The target is the ASP external chaperone from Aeromonas sobria, or possibly one domain of it. The site is a patch of beta strands mixing hydrophobic and polar side chains, bordered by a loop near the C-terminus. The binder is a nanobody. All structures and binding outcomes here are computed, not measured.

Target sequence: QESVTMDGKQYSTIEVNGQTYLIPDNGSKKRVARSLDSKVPQQTLRRGDVLMQGAASPELTVSGTLLVEADDASAKALATRHGLNFKQSSGGIALLEAKPGTDLNAIATKLKSEGVNVQIELSGAEQQPK

Starting nanobody: QLQLVESGGGLVQPGGSLRLSCAASGFSPFLIYQAWVRQPHGKGLEYIAQIDIIRGTIYYSDSVKGRFTISRDNAKNTLYLQMNSLKPEDTAMYYCAKSLNGVGGGFDYKGQGTQVTVSS

Co-folded model of the target and the binder:
Amino acid sequence: QESVTMDGKQYSTIEVNGQTYLIPDNGSKKRVARSLDSKVPQQTLRRGDVLMQGAASPELTVSGTLLVEADDASAKALATRHGLNFKQSSGGIALLEAKPGTDLNAIATKLKSEGVNVQIELSGAEQQPK
Amino acid sequence: QLQLVESGGGLVQPGGSLRLSCAASGFSPFLIYQAWVRQPHGKGLEYIAQIDIIRGTIYYSDSVKGRFTISRDNAKNTLYLQMNSLKPEDTAMYYCAKSLNGVGGGFDYKGQGTQVTVSS
Repeated sequence: QESVTMDGKQYSTIEVNGQTYLIPDNGSKKRVARSLDSKVPQQTLRRGDVLMQGAASPELTVSGTLLVEADDASAKALATRHGLNFKQSSGGIALLEAKPGTDLNAIATKLKSEGVNVQIELSGAEQQPK
Repeated sequence: QLQLVESGGGLVQPGGSLRLSCAASGFSPFLIYQAWVRQPHGKGLEYIAQIDIIRGTIYYSDSVKGRFTISRDNAKNTLYLQMNSLKPEDTAMYYCAKSLNGVGGGFDYKGQGTQVTVSS
């Protein structure tokens, strides 16, 4: 787990879709003692996790959806093999939903190892205040 | 690399109409949000219309709803904005944009824009 410093703050990072994102500090008290501060690695990416492209960037939320390049039949087969829920498809792109708690980076890696072109959806539209 | 080129802007009188086009060259399969955004001189960007090409949902800002129509020609890989009942406050640089994440998630690609000026 890497960290970076921006604007005088230190952020943990995670790789998603081959790009580095910042994990915001939410201010939650996990521990006050430092003896076990690093016991929860930020290598998993789950539905509802929040990311930023930069310290001043709007927050993006992991929607739980994977975008895959596949026709309907292939996408449904992929969903069955990987425990994903086929939602819909159009134009050779399918939406496959992961169950809560699923590590989306792990599933994406597995799909890529099978030759599947895949991206993890990061949603900003639901949180677009004017 | 994906390139977006807007065209169709110009000078038009209030109440007039224009149709903007956005031609895309290159291909990127996961840019499922396709949008028109505008920037009046000296002001911030405003998303005015967006289509999710998988789910089929369309967004319009309140400022243009009922007057503007977003559409797409998949065979020509072209995004359109039909603008009717134009008002002076519609004067802006208009950009097409494509993204994985949609409104609020930033642009993965944005064109260089086409100017629309509504003035008598």

Numbering runs sequentially along each chain, without an antibody scheme. At the start, binder F30 and I54 lie against the strands around target L67, I93 and L95, while binder R55 pairs with target E121. Each round mutates the best design so far, and all mutations are in the binder.

Round 1 tries I54→V and G102→N. I54 rests on target S89, S90, I93 and L95, its backbone hydrogen-bonded to target Q88, while G102 has no steady partner. The variant's predicted binding parallels that of the starting design. The pose shifts, and valine, one carbon shorter, keeps everything but target S90, suggesting that the extra carbon is dispensable. N102 finds no lasting contact, and neither mutation is kept.

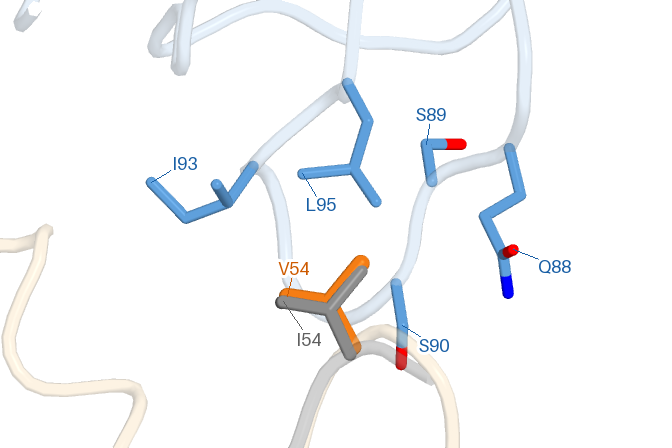
I54→V beside target Q88, S89, S90, I93 and L95, with the old side chain gray, the new one orange and target residues blue. Throughout, dashed lines are the polar contacts of just the one model drawn; some don't hold up in repeat predictions, and the text doesn't count them.

Round 2 pairs I54→V with G104→R, replacing a glycine that grazes target P58, L60 and G124. Against the target, this variant is predicted to perform on par with the start. In a shifted pose, R104 lies against target E121 and forms backbone hydrogen bonds with target L122 and G124. Contacts lost by binder P29 and N101 may offset these gains. The starting design stays.

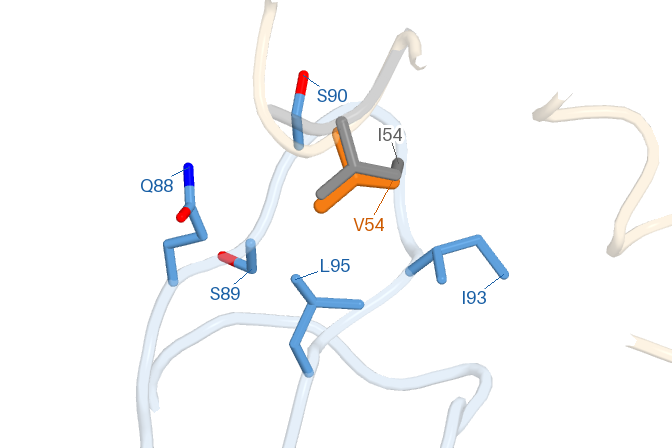
I54→V among target Q88, S89, S90, I93 and L95.

Round 3 makes N101→Q, where the asparagine touches target L122. Swapped in, the mutation leaves modelled binding about the same. The longer amide touches target L60 instead, apparently an even trade despite new contacts elsewhere, and it is not kept.

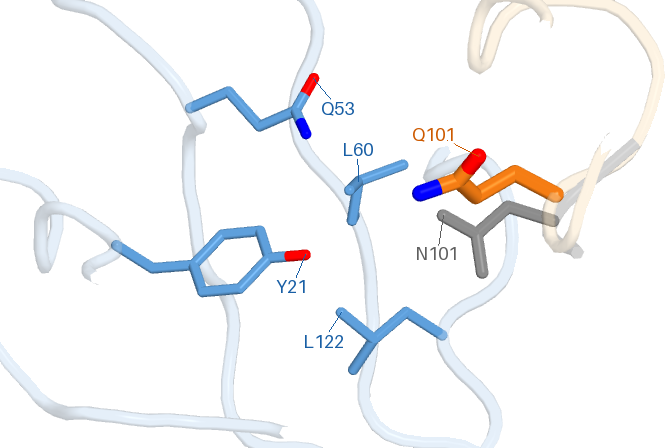
N101→Q with target Y21, Q53, L60 and L122.

Round 4 combines S28→T and G102→P, at positions with no steady target contact. In predicted standing, the pair underperforms the start and is dropped. P102 meets target S123, while binder N101 loses target L122. Proline may restrict the loop unfavorably, although the threonine could also contribute.

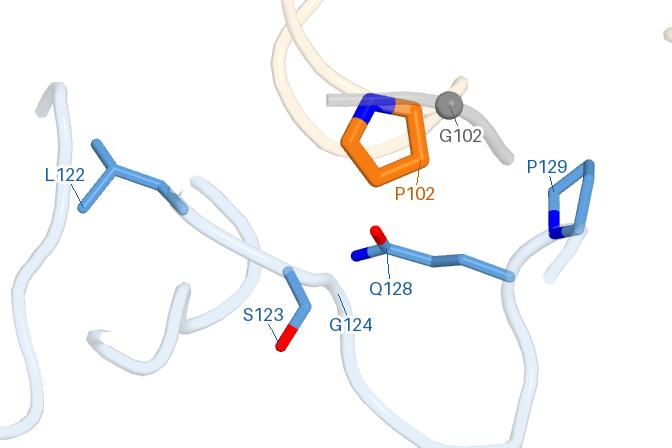
G102→P near target L122, S123 and G124.

Round 5 tries P29→W and F30→K. P29 touches target E69, and F30 nestles among target L67, V68, I93, N117, V118 and Q119. The variant's predicted binding falls far below that of the start. The pose shifts so that W29 takes over the phenylalanine's patch, leaving K30 without a partner. A charged lysine probably suits this largely hydrophobic surface poorly, and a ring supplied from next door does not appear to compensate. Both are discarded.

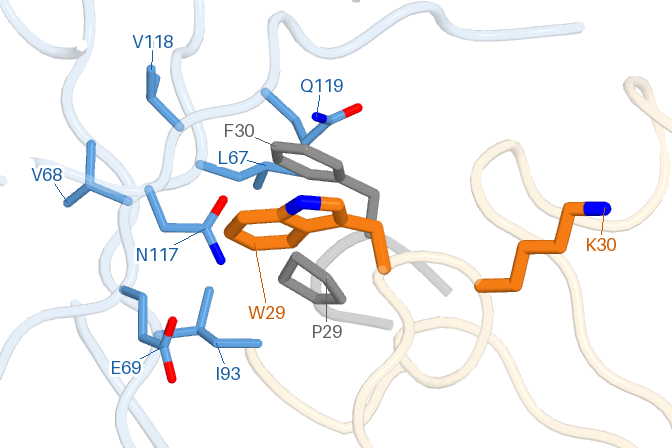
P29→W and F30→K near target L67, V68, I93 and Q119, with the old binder laid onto the new pose.

Round 6 brings together I54→V, G102→N and G104→R, altering the isoleucine on the strands and two glycines with little or no contact. Against the target, the variant is predicted to perform slightly better, and it becomes the best design so far. In the shifted pose, V54 still covers target I93 and L95, N102 brushes the surface around target Q119, and R104 bonds backbone to backbone with target L122 and G124. Neither pair helped in rounds 1 and 2, so the small gain may need both glycines replaced, perhaps to steady the loop.

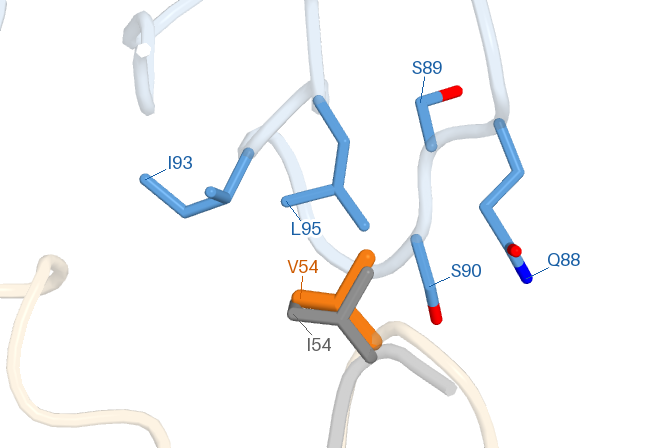
I54→V against target Q88, S89, S90, I93 and L95.

Round 7 adds Q50→Y and G105→T. Q50 skims target E126, Q127 and Q128, and G105 shares a backbone hydrogen bond with target Q127. Swapped into the best design so far, the mutations hardly alter predicted binding and are not kept. Y50 leans on target P129 and T105 bonds to the backbone of target A125, but binder Y47 lets go of target Q127. Gains and losses plausibly cancel.

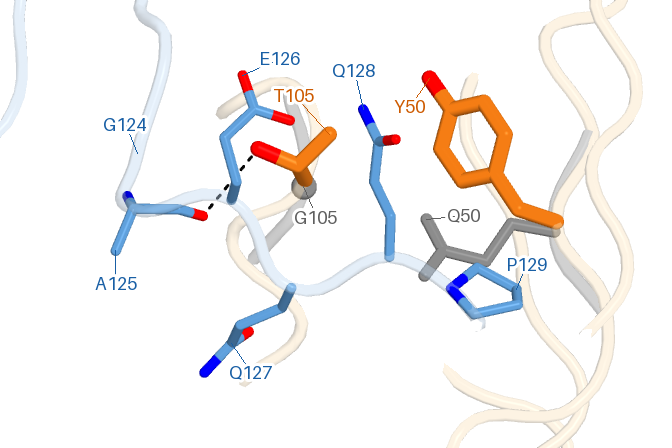
G105→T and Q50→Y along target G124 through P129.

Round 8 tests F30→N and Y33→I. F30 fills the patch around target L67 and I93, and Y33 hydrogen-bonds to target E121. In computed standing, the pair underperforms the best design so far. The pose shifts, N30 bonds to target Q119 but covers much less of the patch, and I33 has no steady contact. Lost aromatic packing, the lost tyrosine bond, or both could be responsible, and neither mutation stays.

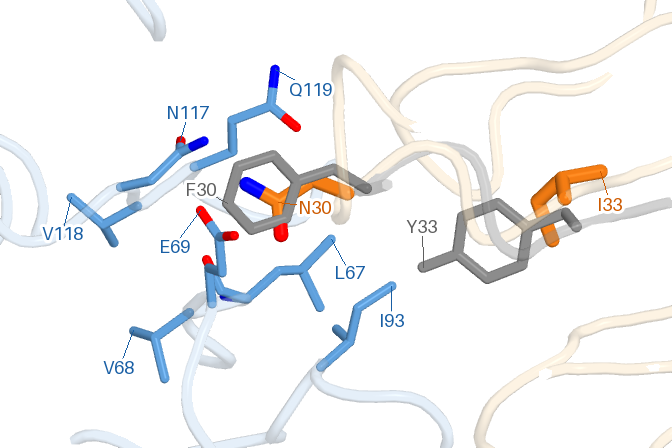
F30→N and Y33→I with target L67, V68, I93 and Q119.

Round 9 makes R55→D alone. The arginine lies along target Q88 and L95 and forms a salt bridge with target E121. The variant's predicted binding falls far short of the best design so far, and it is dropped. No reliable pose emerges, so its contacts cannot be read. The likely cause is that a short, negative side chain gives up the packing and turns attraction to the glutamate into repulsion.

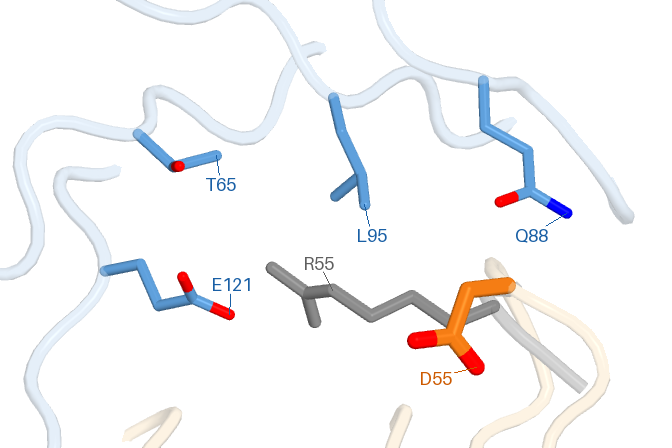
R55→D with target T65, Q88, L95 and E121.

Round 10 replaces the same arginine through R55→Y and adds V103→F, where valine touches target L60 and L122. Against the target, the variant is predicted to perform worse and is set aside. In a shifted pose, Y55 keeps target L95 and hydrogen-bonds to target E121, while F103 meets target L60 and G124. A neutral hydrogen bond may only partly replace the salt bridge, which fits round 9, though F103 could share the blame.

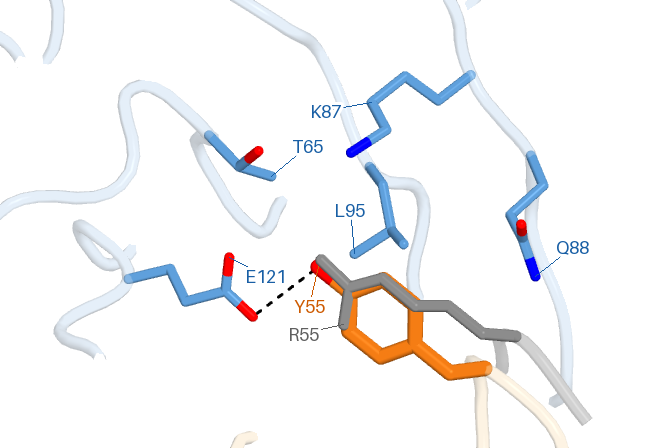
R55→Y with target Q88, L95 and E121.

Round 11 combines Y33→R, R104→L and G105→Q. Y33 bonds to target E121, the R104 backbone to target L122 and G124, and the G105 backbone to target Q127. Swapped in together, the mutations leave expected binding essentially unchanged. Those bonds go, but R33 forms a salt bridge with target E126 and L104 touches target Q127, while Q105 only grazes target Q53 and P58. The new interactions may compensate for the old, and the set is not carried forward.

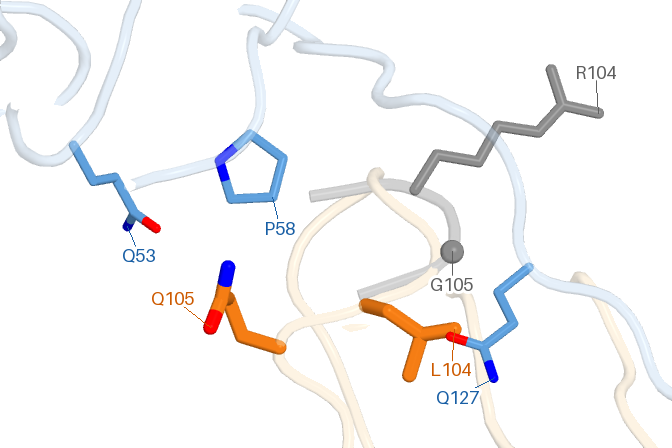
R104→L and G105→Q near target Q53, P58 and Q127, with the old binder laid onto the new pose.

Round 12 tries T57→E, at a position with no steady contact, and R104→G, at the residue bonded to target L122 and G124. In predicted standing, the pair matches the best design so far, which stays. The pose shifts, E57 remains unengaged and G104 only brushes target Q127. Binder Q50 gains a hydrogen bond to that glutamine, which may help explain why this design can spare the arginine.

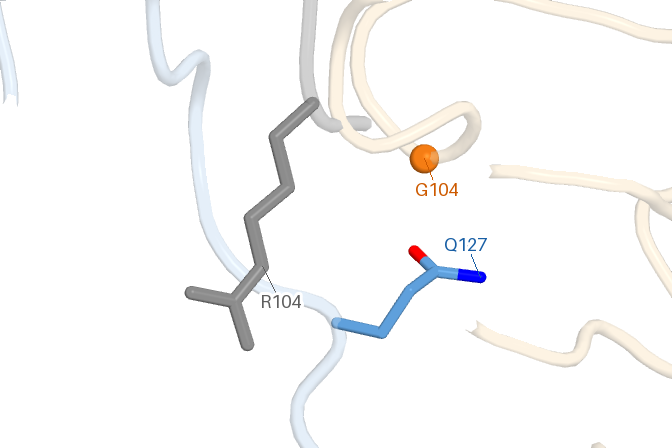
R104→G near target Q127, with the old binder laid onto the new pose.

Round 13 introduces Q34→M and G106→R, neither original residue having a steady target partner. The variant's predicted binding outperforms the best design so far, and both mutations are carried forward. R106 reaches target P58 and G124 and hydrogen-bonds to the backbone of target E59. That added reach is a plausible cause, but M34, though it makes no steady contact, could help by adjusting the nanobody's own packing.

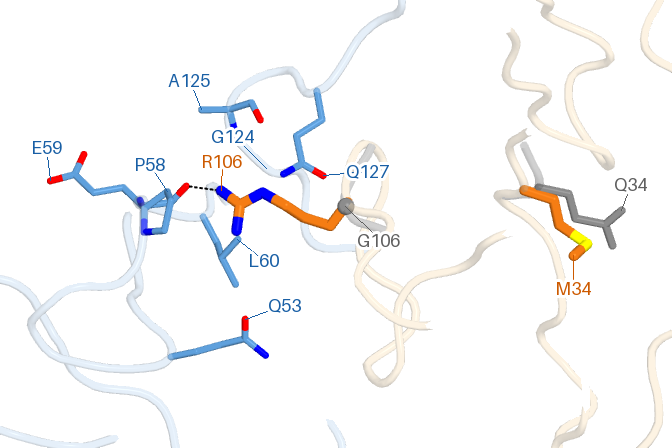
G106→R and Q34→M with target P58, E59, L60 and G124.

Round 14 makes R104→Q, where the arginine's backbone still pairs with target L122 and G124. Against the target, the variant is predicted to perform far worse and is discarded. Q104 disengages, the pose shifts, and the bonds from binder Y33 to target E121 and from binder V54 to target Q88 disappear. Leucine and glycine were tolerated here alongside other mutations, so the need for arginine seems to depend on the surrounding sequence, which now includes M34 and R106.

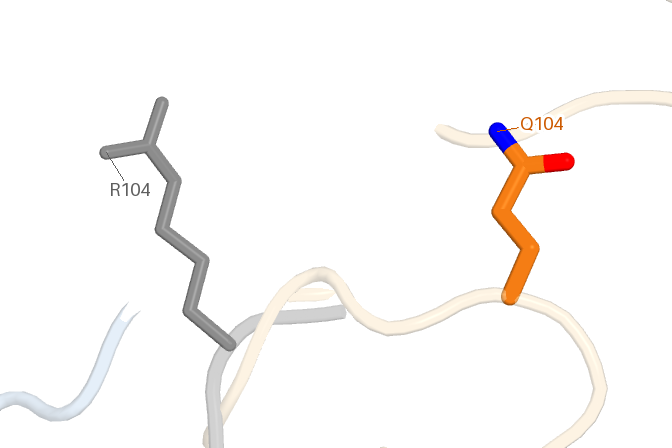
R104→Q with the old binder laid onto the new pose and no target residue close enough to draw.

Round 15 makes L31→N, at a leucine with no steady target contact. Swapped into the best design so far, the mutation boosts predicted binding and is kept. N31 has no steady contact either, but binder Y47 regains target Q127 and the backbone of binder R55 bonds to target Q88. The effect is presumably indirect, since contacts at position 31 do not explain it.

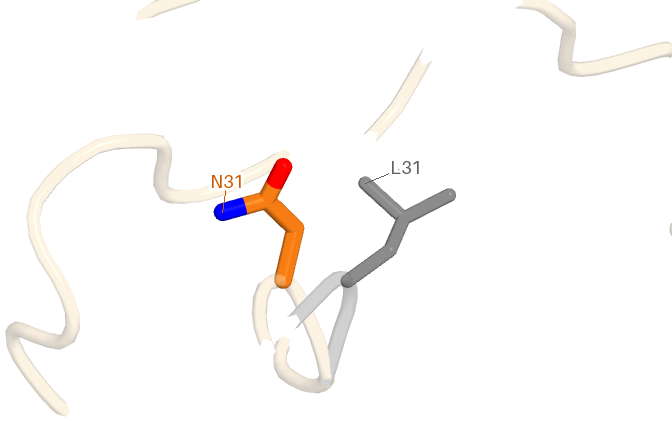
L31→N, with no target residue close enough to draw.

Round 16 tests N102→Y and R104→I. N102 now hydrogen-bonds to target Q119 and pairs with the backbone of target L122, while R104 lies on target E121 and holds its backbone bonds. In modelled standing, the pair underperforms the best design so far and is dropped. Both positions keep their backbone bonds, but Y102 touches target Q119 without a hydrogen bond, and I104 offers no positive charge beside target E121. Either loss could matter, as could the hydrogen bonds lost by binder Y47 and R55.

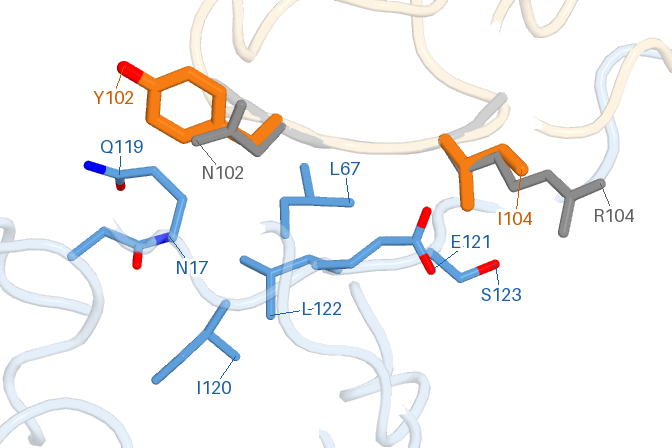
R104→I and N102→Y near target Q119, E121, L122 and S123.

The best design overall comes from round 15 and carries L31→N, Q34→M, I54→V, G102→N, G104→R and G106→R. Its predicted binding is far better than the start's, and its interface is modelled with confidence.

Final nanobody: QLQLVESGGGLVQPGGSLRLSCAASGFSPFNIYMAWVRQPHGKGLEYIAQIDIVRGTIYYSDSVKGRFTISRDNAKNTLYLQMNSLKPEDTAMYYCAKSLNNVRGRFDYKGQGTQVTVSS

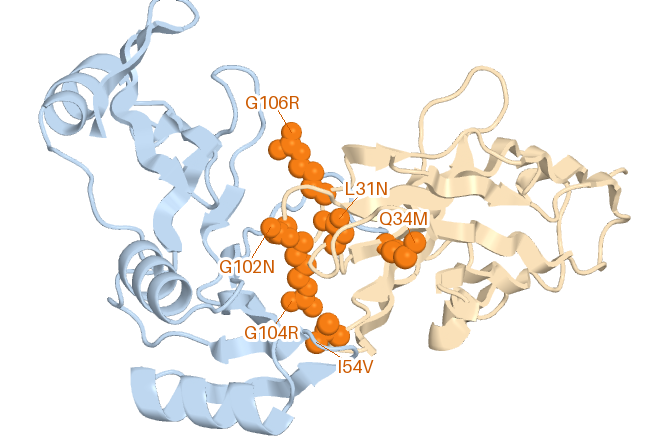
The final complex, with the target pale blue, the binder pale orange and side chains that differ from the start as orange spheres.

The predictions favor a binder that covers the strands and follows the adjoining loop. On the strands, they favor an aromatic ring at binder position 30, over target L67, V68 and I93, and a branched hydrophobic residue at binder position 54, over target I93 and L95. Target E121 is best served by the long, positive binder R55, supported by a hydrogen bond from binder Y33.

Along the loop, they favor binder N102 and R104 pairing with the backbone of target L122 and G124, with binder V103 against target L60 and binder Y47 against target Q127. Binder N31 and the M34 and R106 pair are also favored, although none is a steady contact in the final model.

The clearest things to avoid are an acidic residue at binder position 55 and, in the later design, glutamine at 104. Polar replacements for binder F30, and proline or tyrosine at binder position 102, also look unfavorable, though each was tried only alongside another mutation. New contacts alone are a weak guide, since many variants gain them with no improvement in predicted binding.